Mutations in a minibinder against a Streptomyces helix-turn-helix protein

The target was a helix-turn-helix domain-containing protein from Streptomyces.

Target sequence: MPQTITDTAAAALYFHVAPTTVRSWIKRGHVEHHGHDRRGRALVDLHEIRDYLHTRQAARQESERTG

Starting binder sequence: MEELEKEELVLRIIRKFIEEILSINRKEFKKKYKEIEKEYREELKSLDISFKVKINSKGNIYIRIYADGDVFRFTFIWPD

Folding the sequences together gives this model.
Amino acid sequence: MPQTITDTAAAALYFHVAPTTVRSWIKRGHVEHHGHDRRGRALVDLHEIRDYLHTRQAARQESERTG
Amino acid sequence: MEELEKEELVLRIIRKFIEEILSINRKEFKKKYKEIEKEYREELKSLDISFKVKINSKGNIYIRIYADGDVFRFTFIWPD
């Protein structure tokens, strides 16, 4: 499985979120920072974001079942 | 209204395109990505979206999607 490194704008496009949301995920430590491109945009791994979002969604669904 | 709906449609199509690219195993990538590229090229072109796909000798994949004056870059790097 390939490592998929992309900038925050492309990641935002892929996950249908705002770029500021992706940057917030990096700032809060939810996804790892993989450096910057030439324009200063942070680089992220799409698979790492997918895993984070999947885990977050599973936690929400678990909360609904126990509530 | 039409611009908002077009943006949502474009995002869905691009996401599906990237997801299909990611689903191809390394051995079959050069053969199968062209089929996926052909599928999405006409649909995206109708929305005034173009893209380029490059593959280097190691099999790493570089996709650039051109939309509304922006460029979105995806880089797929195989572990050594």

All structures here were computer models, and every effect on binding was predicted from them rather than measured.

In silico, mutating the binder's Phe76 to Ala left affinity about the same. In the parent sequence, this ring on the third strand lay against the target's Pro2 and Thr4. The mutant could not be placed reliably on the target, but the result suggested that the ring contributed little at this stage.

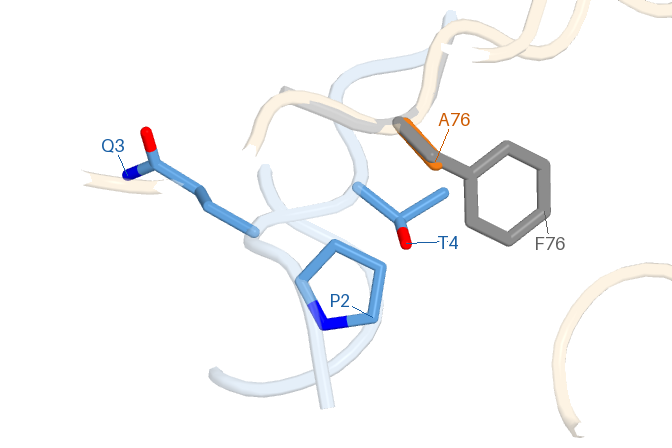
Phe76 to Ala near the target's Pro2, Gln3 and Thr4, with the old side chain gray, the new one orange and target residues blue. Throughout, dashed lines are the polar contacts of just the one model drawn; the discussion ignores those that don't recur across predictions.

Glu8 to Leu, Leu11 to Lys and Ile77 to Pro together were predicted to be unfavorable. On the binder's first helix, Glu8 had grazed the target's His16 and Leu11 had rested on Leu13 and His16, while Ile77, on the third strand, had paired its backbone with the target's Gln3. Proline lacks the amide hydrogen used in strand pairing, and lysine brings charge to a greasy contact. Either could have hurt, but the mutant gave no dependable model.

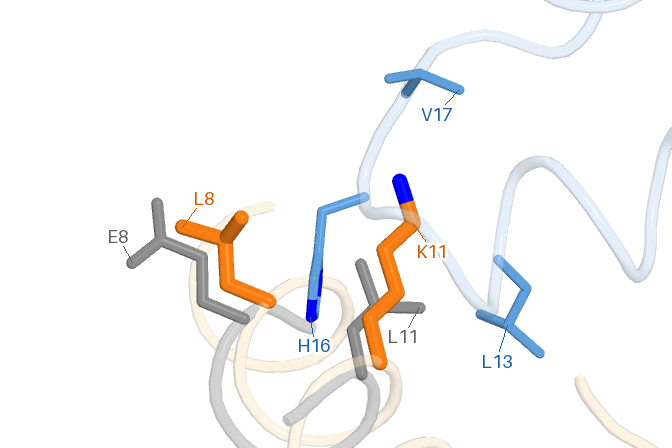
Leu11 to Lys and Glu8 to Leu, with the target's Leu13, His16 and Val17.

The Arg73 to Lys mutant was expected to bind about as strongly as the parent sequence. Arg73, on the third strand, had made a backbone hydrogen bond to the target's Thr6 while holding its positive charge near Arg39. The mutant's placement was uncertain, but lysine would preserve any such repulsion.

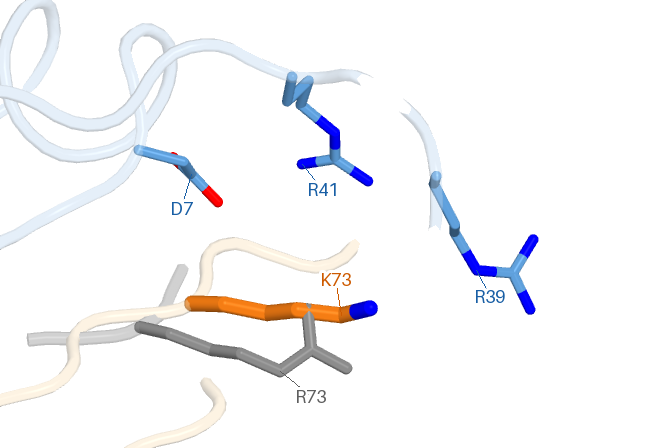
Arg73 to Lys, with the target's Asp7, Arg39 and Arg41.

With Ile14 to Leu, the binder's predicted affinity tracked the parent sequence closely. This first-helix residue had leaned on the target's Leu13. No trustworthy arrangement emerged for the mutant, though a branched hydrocarbon of the same size could plausibly do the same job.

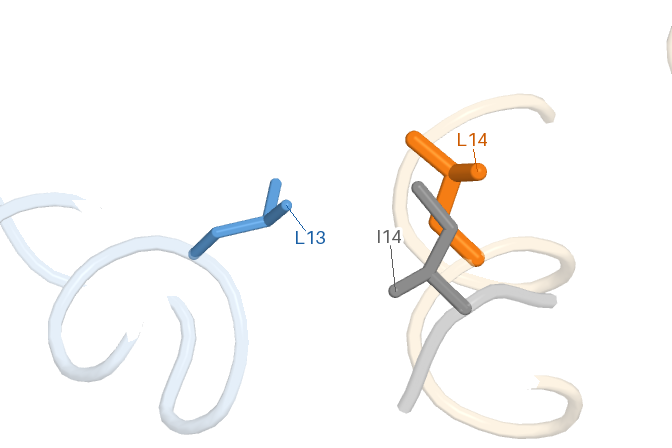
Ile14 to Leu beside the target's Leu13.

In the calculations, Phe74 to Val lowered affinity. From the third strand, the phenylalanine had reached a hydrophobic patch formed by the target's Ala10, Tyr14 and Leu46. Valine was probably too short to fill it, although the mutant's position on the target remained unresolved. The starting design stayed the parent sequence.

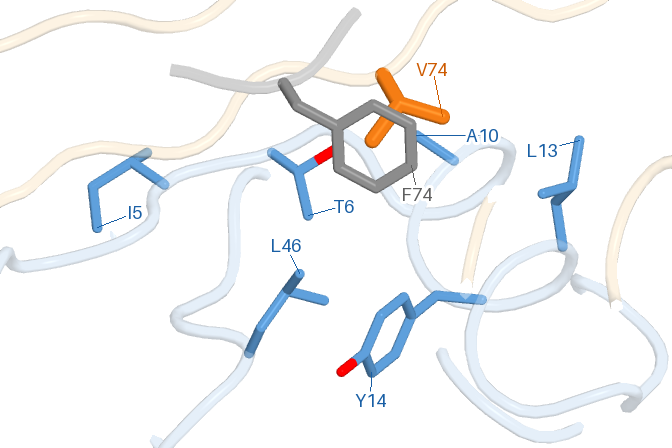
Phe74 to Val, laid onto the earlier design's pose, with the target's Ile5, Thr6, Ala10, Leu13, Tyr14 and Leu46.

The combination of Arg64 to Glu, Phe72 to Tyr and Arg73 to Thr was computed to be strongly favorable. Thr73 hydrogen-bonded to the target's Asp7, including through the backbone, and no longer set a positive charge beside Arg39. On the second strand, Arg64 had made no lasting contact, whereas Glu64 brushed the target's Arg39. Tyr72, on the third, covered the target's Ala9, Ala10 and Leu13 as phenylalanine had. The binder's Val71 also settled against Arg39, and its Arg15 against His16.

Shedding positive charge opposite an arginine-bearing loop was a reasonable explanation, but no single mutation could be credited. All three were carried into the new parent sequence.

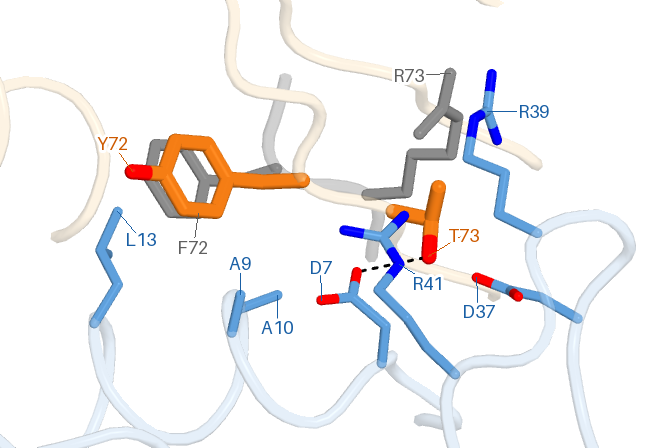
Arg73 to Thr and Phe72 to Tyr, with the target's Asp7, Ala9, Ala10, Leu13, Asp37, Arg39 and Arg41.

A mutant carrying Glu64 to Tyr, Thr75 to Tyr and Phe76 to Ser was predicted to bind less strongly than the parent sequence. Tyr75 kept the third strand's backbone pairing with the target's Ile5 and added side-chain contact there. However, Tyr64 gave up the light touch on Arg39, and Ser76 only skimmed the target's Pro2, Gln3 and Thr4. The first helix also rearranged its contacts, with Arg15 leaving the target's His16. Losing the acid or the ring may have outweighed the new packing.

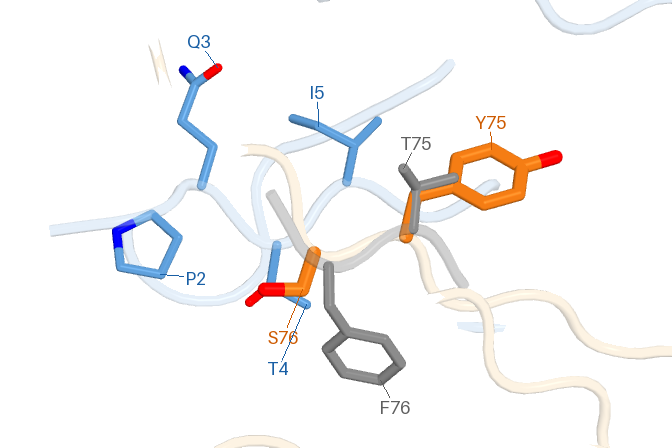
Thr75 to Tyr and Phe76 to Ser, with the target's Pro2, Gln3, Thr4 and Ile5.

With Ile14 to Asp, Glu64 to Gln and Tyr72 to Phe included, the binder fell far below the parent sequence in predicted affinity, and it could not be docked with any certainty. Aspartate put a charge where isoleucine had met the target's Leu13, glutamine removed the charge near Arg39, and phenylalanine removed the hydroxyl from the ring lying on Ala9, Ala10 and Leu13. The aspartate was chemically the harshest change, but its share of the loss was unknown.

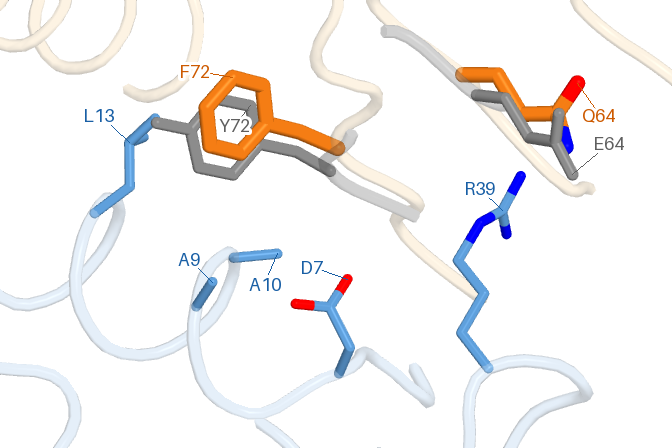
Tyr72 to Phe and Glu64 to Gln, laid onto the earlier design's pose, with the target's Asp7, Ala9, Ala10, Leu13 and Arg39.

In silico, Leu22 to Glu raised affinity greatly. In the parent sequence, this first-helix leucine had made only glancing contact with the target's Met1, Pro2, Thr4 and Tyr14. Glutamate lay against Met1 and Pro2 and hydrogen-bonded to Thr4 and His47. The site apparently suited a side chain with a carbon stem and a tip that accepts hydrogen bonds. The gain came even though the binder's Arg15 lost contact with His16 and its Glu19 with Tyr14. Glu22 joined the parent sequence.

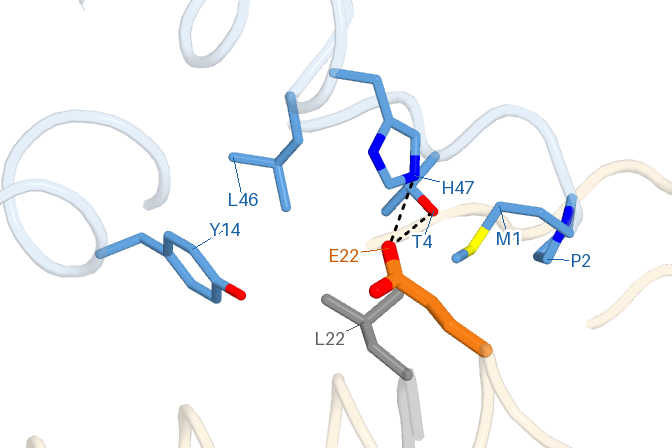
Leu22 to Glu, with the target's Met1, Pro2, Thr4, Tyr14, Leu46 and His47.

Ile14 to Met came out strongly unfavorable in the prediction. The isoleucine by now hardly reached the target's Leu13, and methionine made fuller contact with it, so the contacts did not explain the loss. Since leucine had been tolerated in an earlier background, a compact, branched side chain may have mattered for seating the binder's helix.

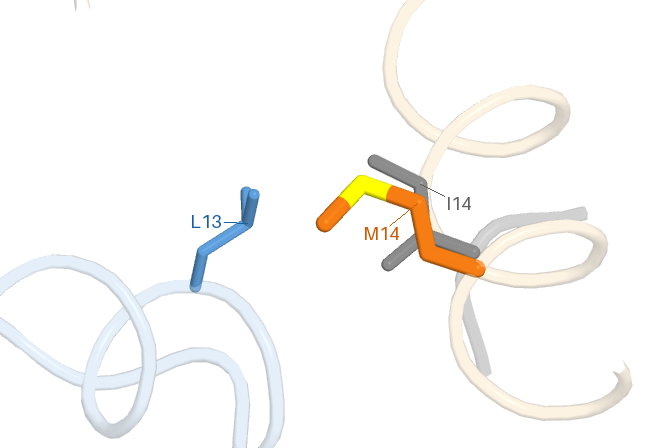
Ile14 to Met beside the target's Leu13.

The mutant combining Leu11 to Val, Lys16 to Gln and Val71 to Ser was expected to bind far less strongly than the parent sequence. Leu11 had spanned the target's Leu13, Tyr14 and His16, whereas valine reached only Leu13, which the binder's Glu7 now touched too. Position 16, on the same helix, made no stable contact as either residue. On the third strand, Ser71 replaced packing against the target's Arg39 with hydrogen bonds to Arg39 and Arg41. Nonpolar contact thus shrank at two sites, and this mutant alone could not separate their effects.

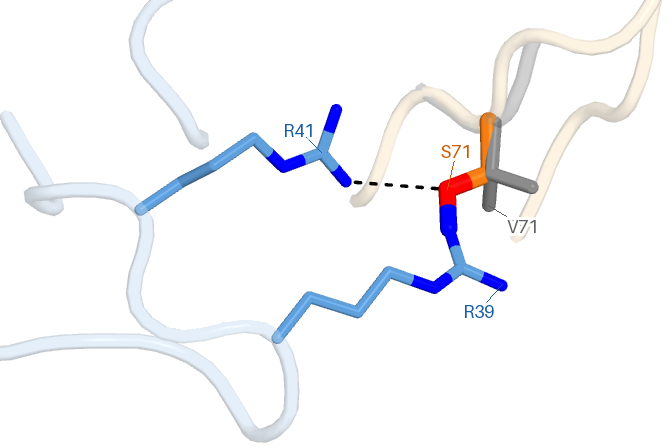
Val71 to Ser, with the target's Arg39 and Arg41.

With Glu22 to Arg, the binder was predicted to underperform the parent sequence by a wide margin. Arginine still touched the target's Met1 and found a hydrogen bond to Tyr14, but it lost Pro2 and the bonds to Thr4 and His47, and it brought positive charge close to the target's Arg50. The binder's Thr73 also lost its backbone bond to Thr6. Along with the leucine comparison, this pointed to a preference for an acidic acceptor at position 22.

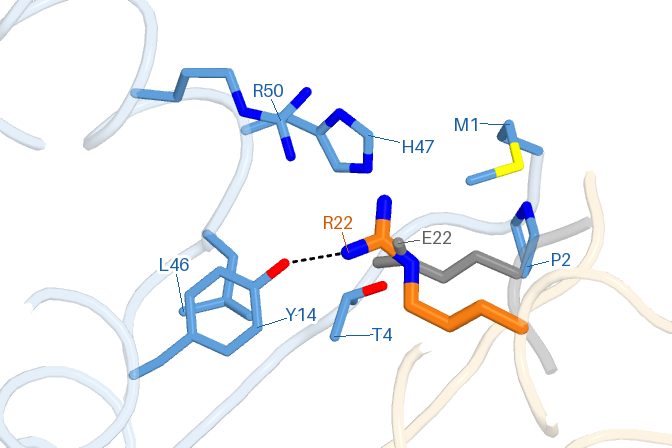
Glu22 to Arg, with the target's Met1, Pro2, Thr4, Tyr14, Leu46, His47 and Arg50.

In the calculations, Thr73 to Asp sharply lowered affinity. Threonine had been hydrogen-bonded to the target's Thr6 and Asp7. Aspartate left both for salt bridges with Arg39 and Arg41 and a backbone bond to Arg41. The binder's Glu22 shifted too, giving up Pro2 and His47 while gaining a salt bridge to Arg50. Repulsion from Asp7 and attraction to the arginines may have pulled the strand out of place. With both acidic and basic target residues nearby, this position seemed best served by a neutral one.

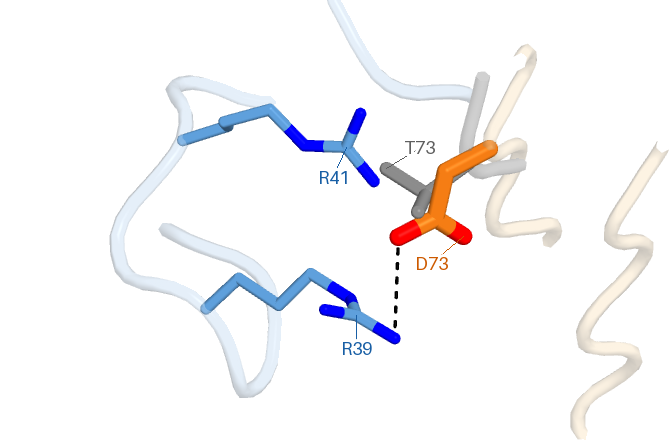
Thr73 to Asp, with the old binder laid onto the new pose and the target's Arg39 and Arg41 drawn.

The predicted effect of Ile63 to Val was unfavorable. Neither residue at this second-strand position made a persistent contact with the target, so the interface offered no explanation. Removing a methylene group might have loosened the binder's own packing.

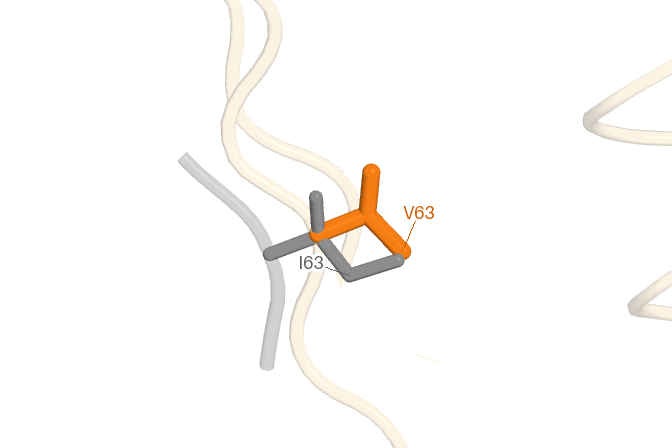
Ile63 to Val, with no target residue close enough to be drawn.

The Leu11 to Lys mutant was modelled as binding less strongly than the parent sequence. Lysine kept contact with the target's Leu13 but lost Tyr14 and His16, just as valine had in the triple mutant. Leucine's broad, nonpolar end seemed better able to cover all three.

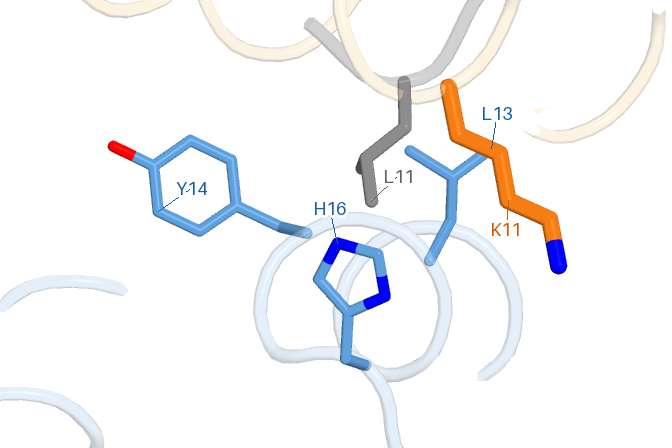
Leu11 to Lys, with the target's Leu13, Tyr14 and His16.

With Val71 to Ser as its only mutation, the binder lagged far behind the parent sequence in predicted affinity. Serine again kept the backbone bond to the target's Arg41 and traded packing on Arg39 for hydrogen bonds to both arginines. Farther away, the binder's Val10 and Ile14 gained contacts, but Glu22 lost the target's Pro2 and Thr4, and Arg15 lost its bond to the Tyr14 backbone. Hydrogen bonds to exposed arginines compete with water, and they apparently could not replace valine's nonpolar support. This mutation could by itself have accounted for the earlier triple mutant's large loss.

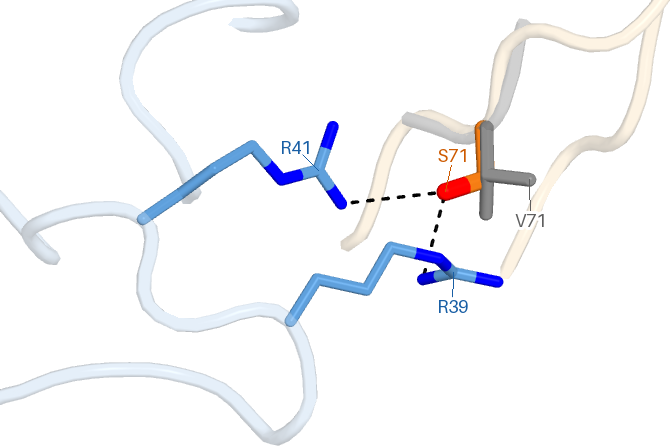
Val71 to Ser on its own, with the target's Arg39 and Arg41.

In silico, Phe74 to Leu reduced affinity. The ring had sat against the target's Thr6, Ala10 and Leu46, whereas leucine only grazed Thr4, Ile5 and Thr6. Neighboring contacts were reshuffled, with the binder's Thr73 losing its backbone bond to Thr6 and Glu22 leaving Pro2. As with valine, a smaller aliphatic side chain appeared unable to fill the ring's place.

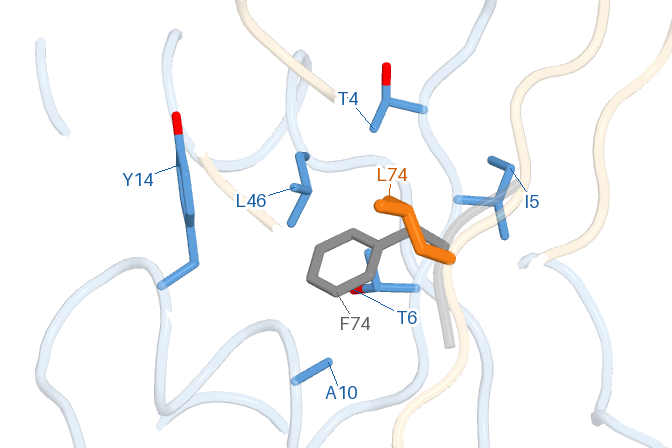
Phe74 to Leu, with the target's Thr4, Ile5, Thr6, Ala10, Tyr14 and Leu46.

Glu7 to Lys had essentially no predicted effect. Neither side chain, near the start of the binder's first helix, engaged the target consistently, which probably explained why reversing the charge mattered so little. The parent sequence kept Glu7.

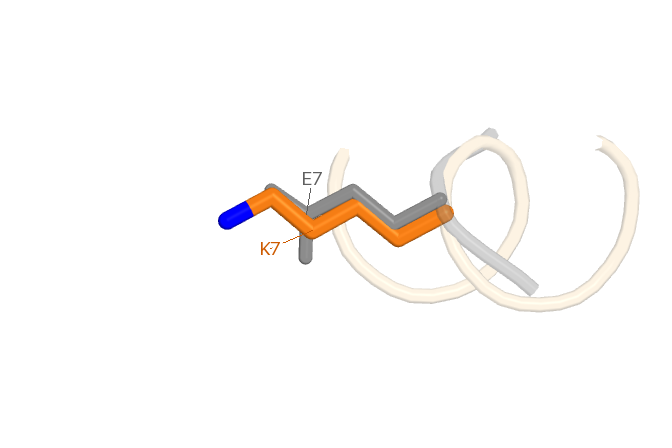
Glu7 to Lys, with no target residue close enough to be drawn.

The best design overall carried Leu22 to Glu, Arg64 to Glu, Phe72 to Tyr and Arg73 to Thr. It was predicted to bind far better than the starting design, and its interface was modelled with confidence.

Final binder sequence: MEELEKEELVLRIIRKFIEEIESINRKEFKKKYKEIEKEYREELKSLDISFKVKINSKGNIYIEIYADGDVYTFTFIWPD

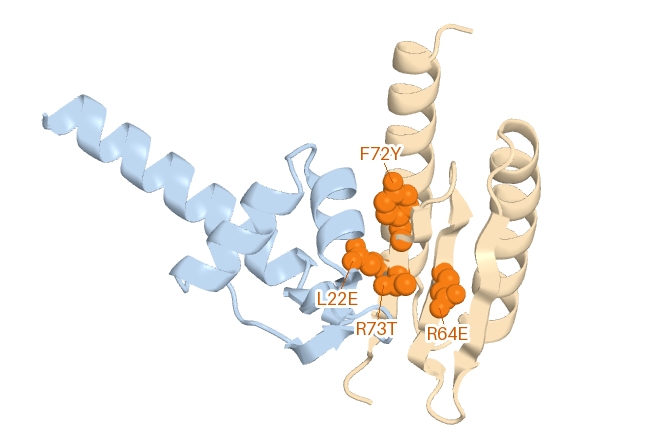
The whole final complex, with the target pale blue, the binder pale orange and the side chains that differ from the start as orange spheres.

The predictions favored a binder that laid its third strand along the target's N-terminal strand, with backbone bonds from Ile77 to Gln3, Thr75 to Ile5, and Thr73 to Thr6 and Asp7. Aromatic rings supplied much of the packing, with the binder's Tyr72 on Ala9, Ala10 and Leu13, and Phe74 on Thr6, Ala10 and Leu46. Position 74 needed its ring, whereas Phe76, lying with Trp78 by the target's Pro2, had been dispensable in the starting design. From the binder's helix, Leu11, Arg15 and Ile18 gathered around the target's Tyr14, with leucine preferred at 11 and a branched hydrocarbon at 14.

Charge was favored only in particular places. The binder's Glu22 bonded to the target's Thr4 and His47, and Glu64, never tested alone, formed salt bridges with Arg38 and Arg39 in the final model. Position 73 did best with a small, neutral hydrogen-bonding residue, and position 71 with a nonpolar one against the target's Arg39. The models argued against positive charge at 11 or 22, aspartate at 73, serine at 71, methionine at 14, and smaller side chains at 63 or 74. New salt bridges or hydrogen bonds did not improve predicted binding when they displaced the existing strand bonds or packing.